Changing an antibody Fv against a bacterial DUF2493 protein

A glutamate near the end of a helix is the most distinctive residue of this site on a bacterial DUF2493 domain-containing protein. In the starting model, a tyrosine from each antibody chain hydrogen bonds to it. None of these antibodies has been made or assayed, so all structures and effects on binding are computed predictions.

Target sequence: MFKVVVAGGRDFNDYELLKETLNHLLQKKLPDVEIVSGAARGADSLGERYAQELDLSLHRKPAYWEKLGKSDGYRRNAEMAKYADAAVCFWDGKSKGTKHMIDLAEKEGLQIKVIKY

Starting Fv: VH: DVQLQESGPSLVKPSQTLSLTCSVTGDSKNMDSLSWIRKFPGNRLEYMGYVSYSGDTYYNPSLKSRISITRDTSKNQYYLDLNSVTTEDTATYYCANLGKGYWGQGTLVTVSA VL: DIVLTQSPATLSVTPGNSVSLSCRASQSVAKLLHWYQQKSHESPRLLIKYASRRESGIPSRFSGSGSGTDFTLSINSVETEDFGMYFCQQFYLNPYTFGGGTKLEIK

In silico complex, binder last:
Amino acid sequence: MFKVVVAGGRDFNDYELLKETLNHLLQKKLPDVEIVSGAARGADSLGERYAQELDLSLHRKPAYWEKLGKSDGYRRNAEMAKYADAAVCFWDGKSKGTKHMIDLAEKEGLQIKVIKY
Amino acid sequence: DVQLQESGPSLVKPSQTLSLTCSVTGDSKNMDSLSWIRKFPGNRLEYMGYVSYSGDTYYNPSLKSRISITRDTSKNQYYLDLNSVTTEDTATYYCANLGKGYWGQGTLVTVSA
Amino acid sequence: DIVLTQSPATLSVTPGNSVSLSCRASQSVAKLLHWYQQKSHESPRLLIKYASRRESGIPSRFSGSGSGTDFTLSINSVETEDFGMYFCQQFYLNPYTFGGGTKLEIK
């Protein structure tokens, strides 16, 4: 099972771009793919939609802001990077949360693709 | 088990709006999205569009300005509206979850003066 | 739009013989292709997911193969209940599209 983090900006709403990107990048692995999601709005939720529409495995790692604040999002990203084989990130060039996920994926040696939007 | 059933008029006049309902029963919690597909005379199938669990929609560009797909999650119902119909819209209409392969029984809608 | 071309349009067969139905896509759809059976006055029935994964309850005489642009549905030892229409459907890119179908009929 090839595990792919799908992450990015909370304002990312281009599902067709996400679908075309994932179809192309994962074409040799589909349908034996698990989508890894941080369960945030935007790119995360569109990645979940992709998994649901293609009936793929989905692994969700939400952050627990109520107890741990924003640092739990960073911890969650680190857990995803250690769990997955690859990451596809949709980044506006500004989001710090998305930058953090990109940096963690690079640090963990994941196959990574960053799509600027 | 998930069951899908289409309902609505079987005859619609040209220029009117065709309105159909898809009722979902059984273990519908596994439904991710609901699509509408139509089958023309001559066995051609056309994907019309979908509404996702979260309410996002996709419409086939061939129908873009005429189609609306909506849902009522409290009733487990999905709706198709197709505006300004012509005789070329005569078809059997299906609701379906294409990812899981669940289809309704289909309902024939004839557009005739 | 991705065009799916099914051939032959009609296939006449004596029960007990085996057949192969072809679906060709105008561009790669990877393995994101389903096969459906539709008998007269019934809704489509999903036979094969992801080009080759037989659905639960589908007889083992049905099998699928292919990837990219060329796909085959095989039926070993056709039974009388197998006659009807067969469609392929891609869900690689929107709008999703269907093939024109192959009618399997008794010879």

Heavy-chain residues carry H:, light-chain residues carry L:, and unprefixed residues belong to the target, including that glutamate, Glu53. Numbering runs sequentially along each chain. Each design is built on and compared with the baseline, the best design so far, which is initially the starting Fv.

The first design, L:N94K in CDR-L3, is predicted to destabilize the complex severely. L:Asn94 hydrogen bonds to Glu16, and although lysine might seem a natural partner for a glutamate, the variant yields no reliable docked model. The longer, charged side chain may not fit here. The baseline stays.

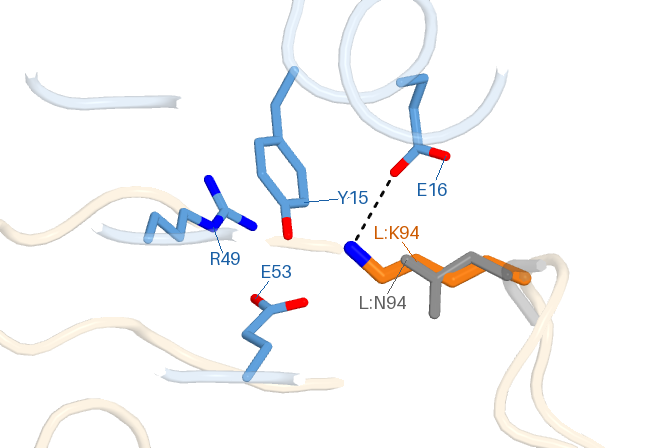
L:N94K near Tyr15, Glu16, Arg49 and Glu53, with the old side chain gray, the new one orange and target residues blue. The close-ups each come from a single predicted structure, whose polar contacts are dashed; the text follows the consensus of the predictions, so the two can differ.

L:Y50F in CDR-L2 is predicted to stabilize the complex greatly. The tyrosine rests against Pro31 and hydrogen bonds to the Leu54 backbone. Phenylalanine gives up that bond but lies against both Pro31 and Leu54. This nonpolar patch apparently suits a plain ring, perhaps because a hydroxyl is costly to take out of water. This design becomes the baseline.

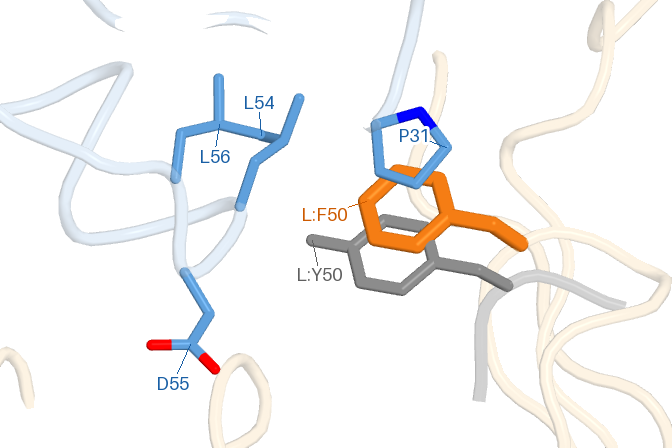
L:Y50F beside Pro31, Leu54, Asp55 and Leu56.

Combining H:D32E, L:L32M and L:R53D gives a design that is inferior by the score. H:Glu32 only grazes Gln52, as the aspartate does in this comparison, and L:Met32 trades the leucine's contact with Leu30 for Asn23 and Leu54. L:Asp53 loses the arginine's salt bridge to Asp32 and most of its contact with Pro31. Putting an acid near an acid is a plausible cause, though it is not isolated. All three are dropped.

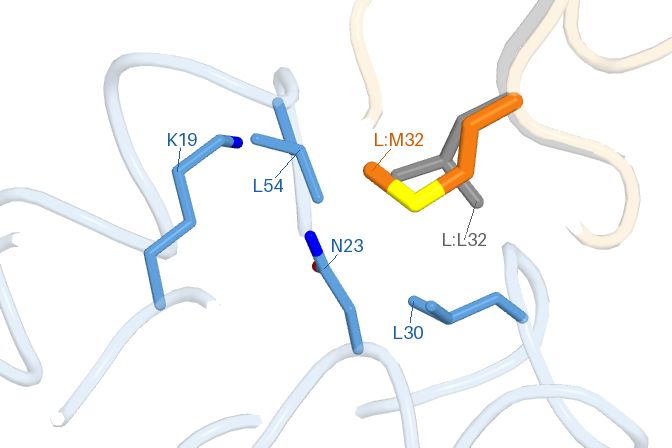
L:L32M among Lys19, Asn23, Leu30 and Leu54.

Together, H:S33F, H:Y58H and L:Y92W are predicted to be advantageous. In CDR-H1, H:Phe33 covers Arg49, Gln52 and Glu53, where serine hardly reaches the target. In CDR-H2, H:His58 turns a faint contact with Glu16 into a hydrogen bond, while L:Asn94 loses its bond to that residue. L:Trp92 keeps the backbone hydrogen bond and packing at Asn23 and extends its larger ring to His24 and Gln27. Any of these could contribute, and all three enter the baseline.

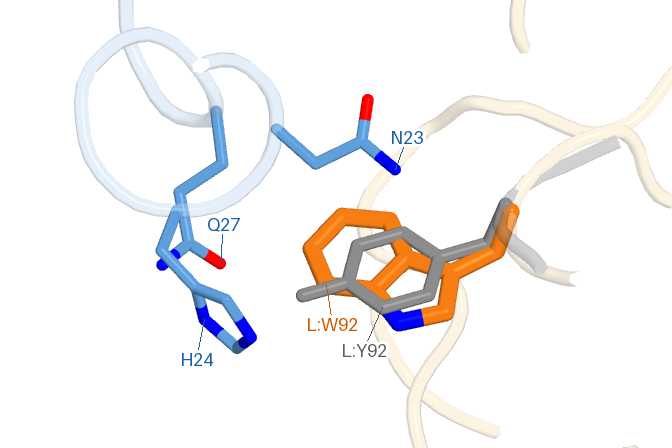
L:Y92W alongside Asn23, His24 and Gln27.

The pair H:F33H and H:D56Q is predicted to be very damaging. Histidine loses the phenylalanine's packing and only brushes Gln52 and Glu53. H:Gln56, like the aspartate in this baseline, makes marginal contact around Arg49, and L:Tyr96 loses its hydrogen bond to Lys19. A polar ring may sit poorly here, or removing a negative charge near Arg49 may matter. Neither change is kept.

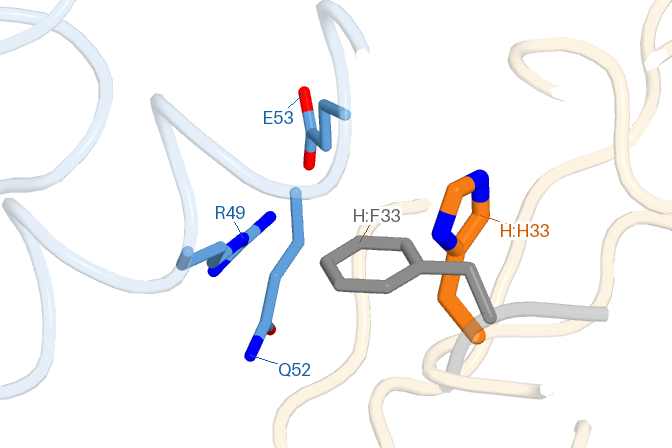
H:F33H next to Arg49, Gln52 and Glu53.

With H:Y50K, H:K100R and L:K49Y, the design is far inferior by the score. H:Tyr50 in CDR-H2 both packs against and hydrogen bonds to Arg49 and Glu53. H:Lys100 in CDR-H3 and the framework residue L:Lys49 each form a salt bridge to Asp55. The variant cannot be placed on the target with confidence, plausibly because two anchoring regions are disturbed at once. The baseline holds.

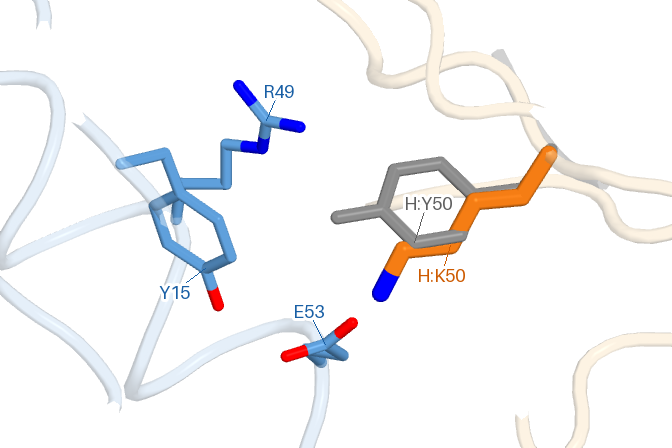
H:Y50K laid onto the baseline's pose, near Tyr15, Arg49 and Glu53.

On its own, H:L34W in CDR-H1 is predicted to destabilize the complex. Neither side chain makes lasting contact with the target. Elsewhere, H:Lys100 gains packing against Asp55 and L:Trp92 loses His24. These shifts do not explain much, but the bulky indole may disturb the antibody's own packing. Leucine stays.

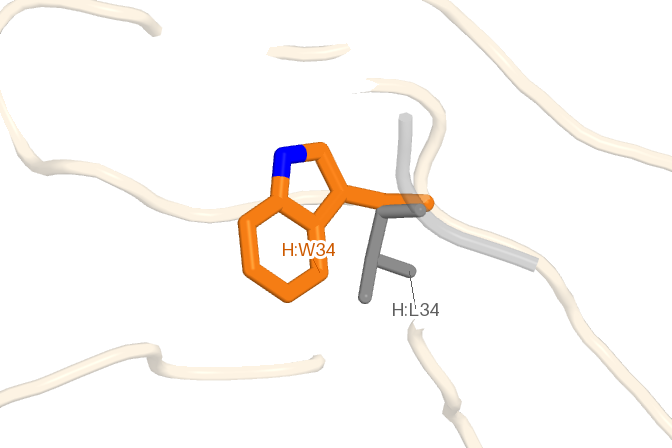
H:L34W, with no target residue close enough to be drawn.

L:K31W, L:F91M and L:Y96N are predicted to be highly damaging as a set. L:Trp31 gains contact with Gln27 and Lys28, and L:Met91 keeps the backbone bond to Lys19 while adding packing against Glu53 and Leu54. L:Asn96, however, barely reaches Lys19 and Glu53, which the tyrosine both covers and hydrogen bonds. H:Tyr50 also loses its packing against Glu53, and L:Phe50 against Leu54. New polar links from H:Asp56 to Arg49 and L:Asn94 to Lys19 apparently cannot offset a rearranged center. The set is discarded.

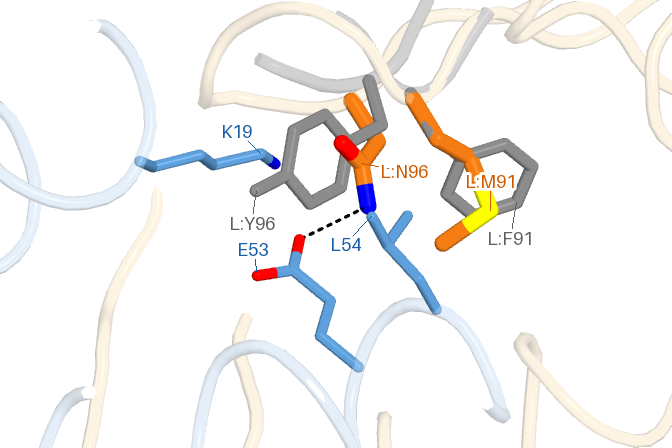
L:F91M and L:Y96N around Lys19, Glu53 and Leu54.

A design carrying H:Y50K, H:G99I and H:K100D is predicted to destabilize the complex strongly. It removes the tyrosine that holds Arg49 and Glu53, adds bulk at a glycine skimming Glu53 and Asp55, and replaces Asp55's lysine partner with another acid. No dependable pose emerges, so crowding and charge repulsion are only likely explanations. The baseline is unchanged.

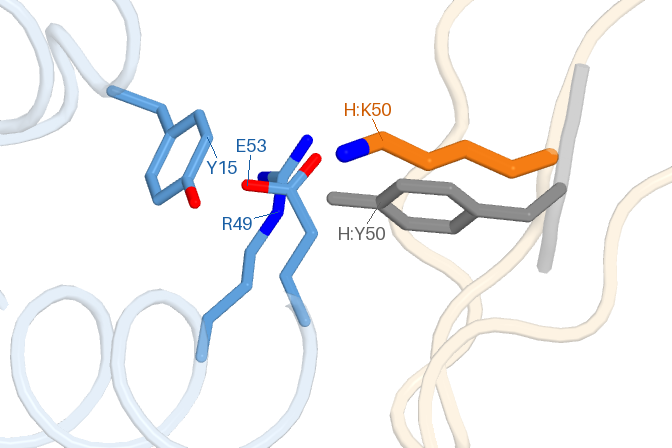
H:Y50K superposed on the baseline's pose, with Tyr15, Arg49 and Glu53.

H:D32S in CDR-H1 is inferior by the score. The aspartate lies against Gln52, while the smaller serine makes no steady contact. H:His58 also loses its bond to Glu16, and L:Tyr96 its packing against Lys19, suggesting that the aspartate helps seat the antibody. It is retained.

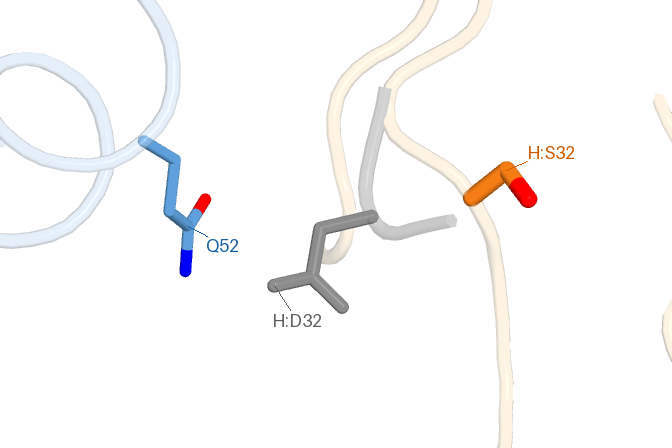
H:D32S near Gln52.

Paired changes L:R53Y and L:Y96T are predicted to be tolerated, with essentially no net effect. L:Tyr53 keeps the contact with Pro31 but loses the salt bridge to Asp32, and L:Thr96 gives up all the tyrosine's contacts with Lys19 and Glu53. Meanwhile, L:Asn94 gains hydrogen bonds to Glu16 and Lys19, and L:Phe91 settles against Leu54. These neighbors may compensate, so neither original side chain appears indispensable. With no gain, the baseline stands.

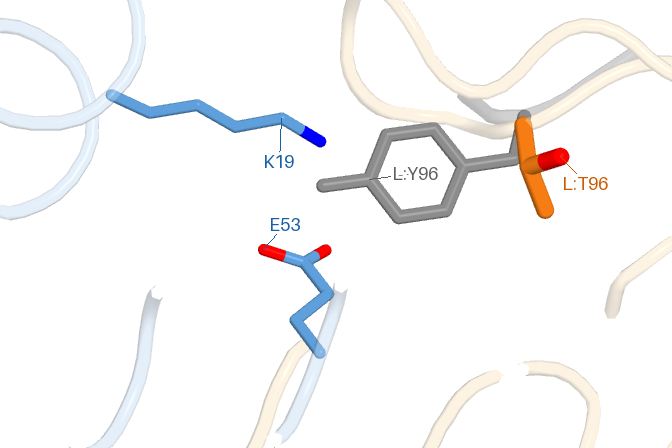
L:Y96T facing Lys19 and Glu53.

H:F33V with H:T57S is superior by the score. Valine keeps only Gln52 from the phenylalanine's contacts, and H:Ser57 loses the threonine's backbone hydrogen bond to Arg49. The one gain is L:Phe91 packing against Leu54, so the contacts do not readily explain the result. A compact nonpolar side chain at H:33 may let the Fv settle more comfortably. Both changes join the baseline.

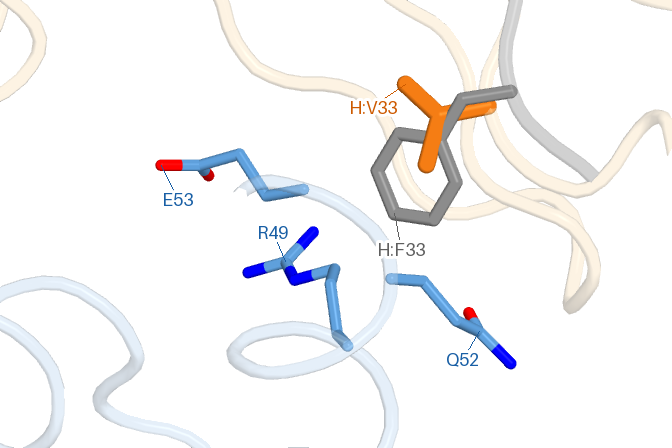
H:F33V beside Arg49, Gln52 and Glu53.

For H:Y53L plus H:K100E, the predicted effect is severely damaging. H:Tyr53 in CDR-H2 only grazes Gln52, whereas H:Lys100 pairs with Asp55. The variant has no trustworthy pose. Repulsion between the new glutamate and Asp55 is the more obvious suspect, though the leucine may contribute. Both are rejected.

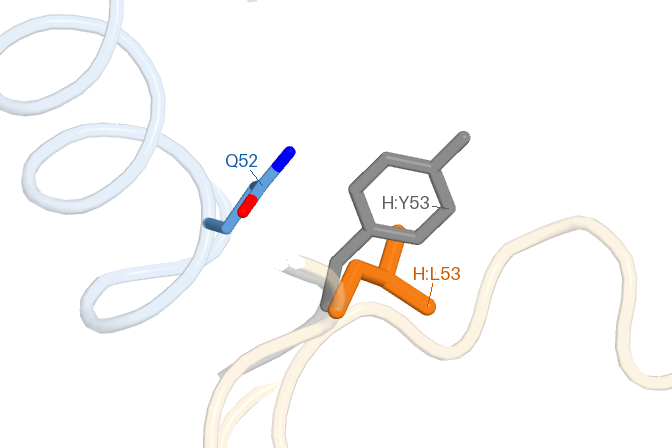
H:Y53L laid onto the baseline's pose, near Gln52.

The single change H:D32K is predicted to destabilize the complex. Lysine barely reaches Gln52, and neighboring H:Val33 loses its packing there too. H:Tyr50 swaps packing against Arg49 for a hydrogen bond, and H:His58 shifts from Tyr15 toward Arg49. As with serine, the contacts move well beyond the changed position, again suggesting a seating role for the aspartate. The baseline remains.

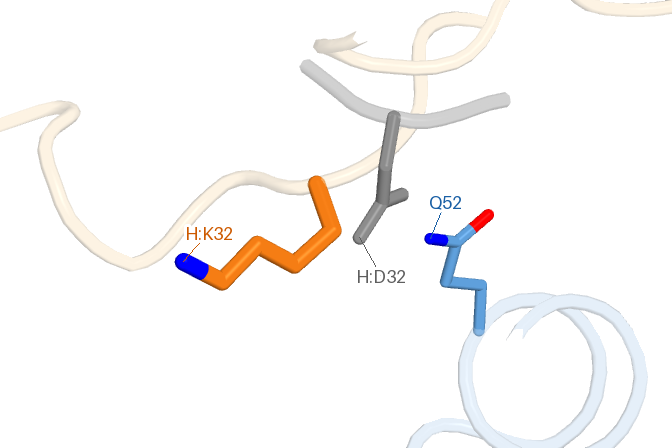
H:D32K next to Gln52.

H:S57T and L:F91L together are predicted to be tolerated, leaving the design about level. Threonine restores the backbone bond to Arg49, and leucine preserves both the backbone bond to Lys19 and the packing against Leu54. L:91 therefore seems to need a nonpolar side chain rather than specifically a ring. Neither change is carried forward.

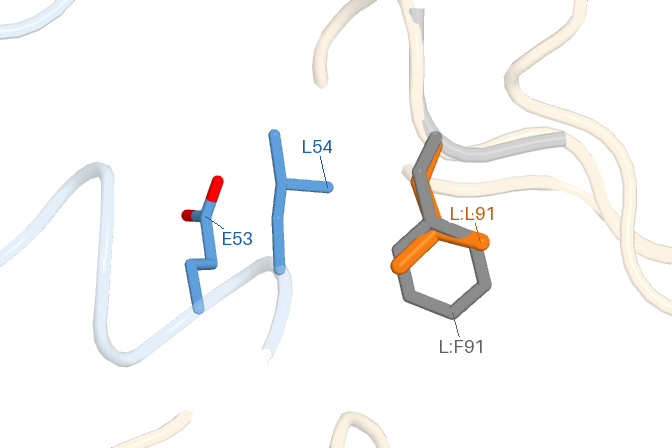
L:F91L beside Glu53 and Leu54.

The design with H:Y53A and L:Y96W is inferior by the score. Alanine loses a faint contact with Gln52. Tryptophan still packs against Glu53 but loses the Lys19 contact and both of the tyrosine's hydrogen bonds. H:His58 lets go of Tyr15 and Glu16, despite new contacts nearby at Arg49 and Glu53. Since threonine at L:96 appears in a tolerated design, excess bulk or the alanine is a likelier cause than the lost tyrosine bonds alone. The baseline is kept.

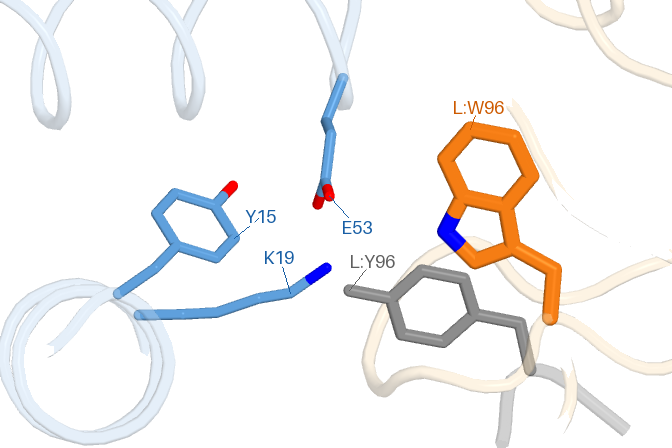
L:Y96W among Tyr15, Lys19 and Glu53.

Taken together, H:Y53I, H:S54T and L:N94S are predicted to destabilize the complex greatly. Isoleucine skims Gln52 as the tyrosine does, while H:Thr54 and L:Ser94 lose light contacts with Ser45 and Glu16, respectively. H:Tyr50 gains a bond to Arg49, but H:His58 again loses Tyr15 and Glu16. The direct losses seem too small for the outcome, and two β-branched residues may be reshaping CDR-H2. These changes are not adopted.

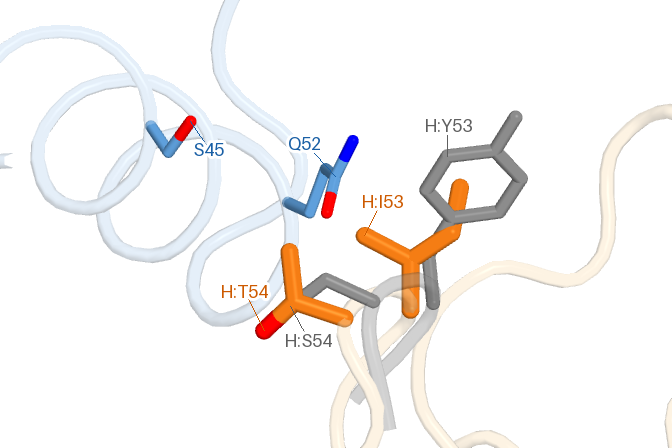
H:Y53I and H:S54T near Ser45 and Gln52.

The best design overall is the baseline reached with H:F33V and H:T57S. It differs from the start by H:S33V, H:T57S, H:Y58H, L:Y50F and L:Y92W, is far superior by the score, and has a confidently predicted interface.

Final Fv: VH: DVQLQESGPSLVKPSQTLSLTCSVTGDSKNMDVLSWIRKFPGNRLEYMGYVSYSGDSHYNPSLKSRISITRDTSKNQYYLDLNSVTTEDTATYYCANLGKGYWGQGTLVTVSA VL: DIVLTQSPATLSVTPGNSVSLSCRASQSVAKLLHWYQQKSHESPRLLIKFASRRESGIPSRFSGSGSGTDFTLSINSVETEDFGMYFCQQFWLNPYTFGGGTKLEIK

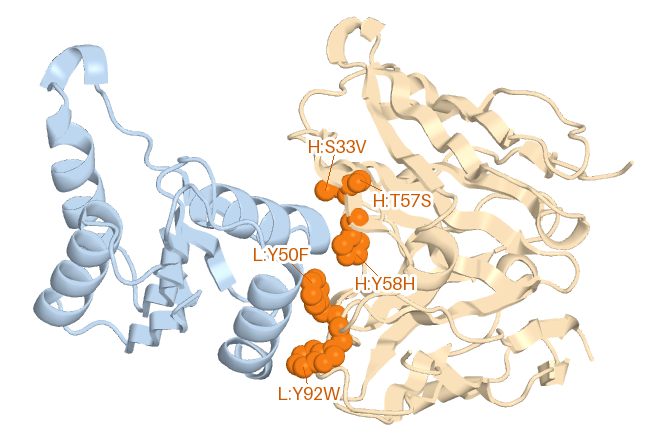
The whole final complex, with the target pale blue, the binder pale orange and the side chains that differ from the start as orange spheres.

Against this target, the predictions favor nonpolar cover for Leu30, Pro31 and Leu54. Phenylalanine at L:50 has the clearest support, accompanied by leucine at L:32 and phenylalanine or leucine at L:91. CDR-L3 holds Lys19 and Asn23 through its backbone, while tryptophan at L:92 reaches His24 and Gln27. The acidic loop residues are met by positive charge: H:Lys100 and L:Lys49 at Asp55, and the more replaceable L:Arg53 at Asp32.

Along the helices, the favored arrangement has H:Tyr50 across Arg49 and Glu53, H:His58 at Tyr15 and Glu16, and H:Asp32 and a compact H:Val33 against Gln52. L:Tyr96 bridges Lys19 and Glu53, although its neighbors may be able to stand in for it.

The predictions argue against lysine at L:94, tryptophan at H:34, and serine or lysine at H:32. On the weaker evidence of combined changes, they also disfavor acids facing Asp32 or Asp55 and replacement of H:Tyr50 or H:Tyr53. Extra contacts alone are a poor guide here, since the two most recent replacements in the best design, and the phenylalanine at L:50, improve the prediction while giving up hydrogen bonds or packing.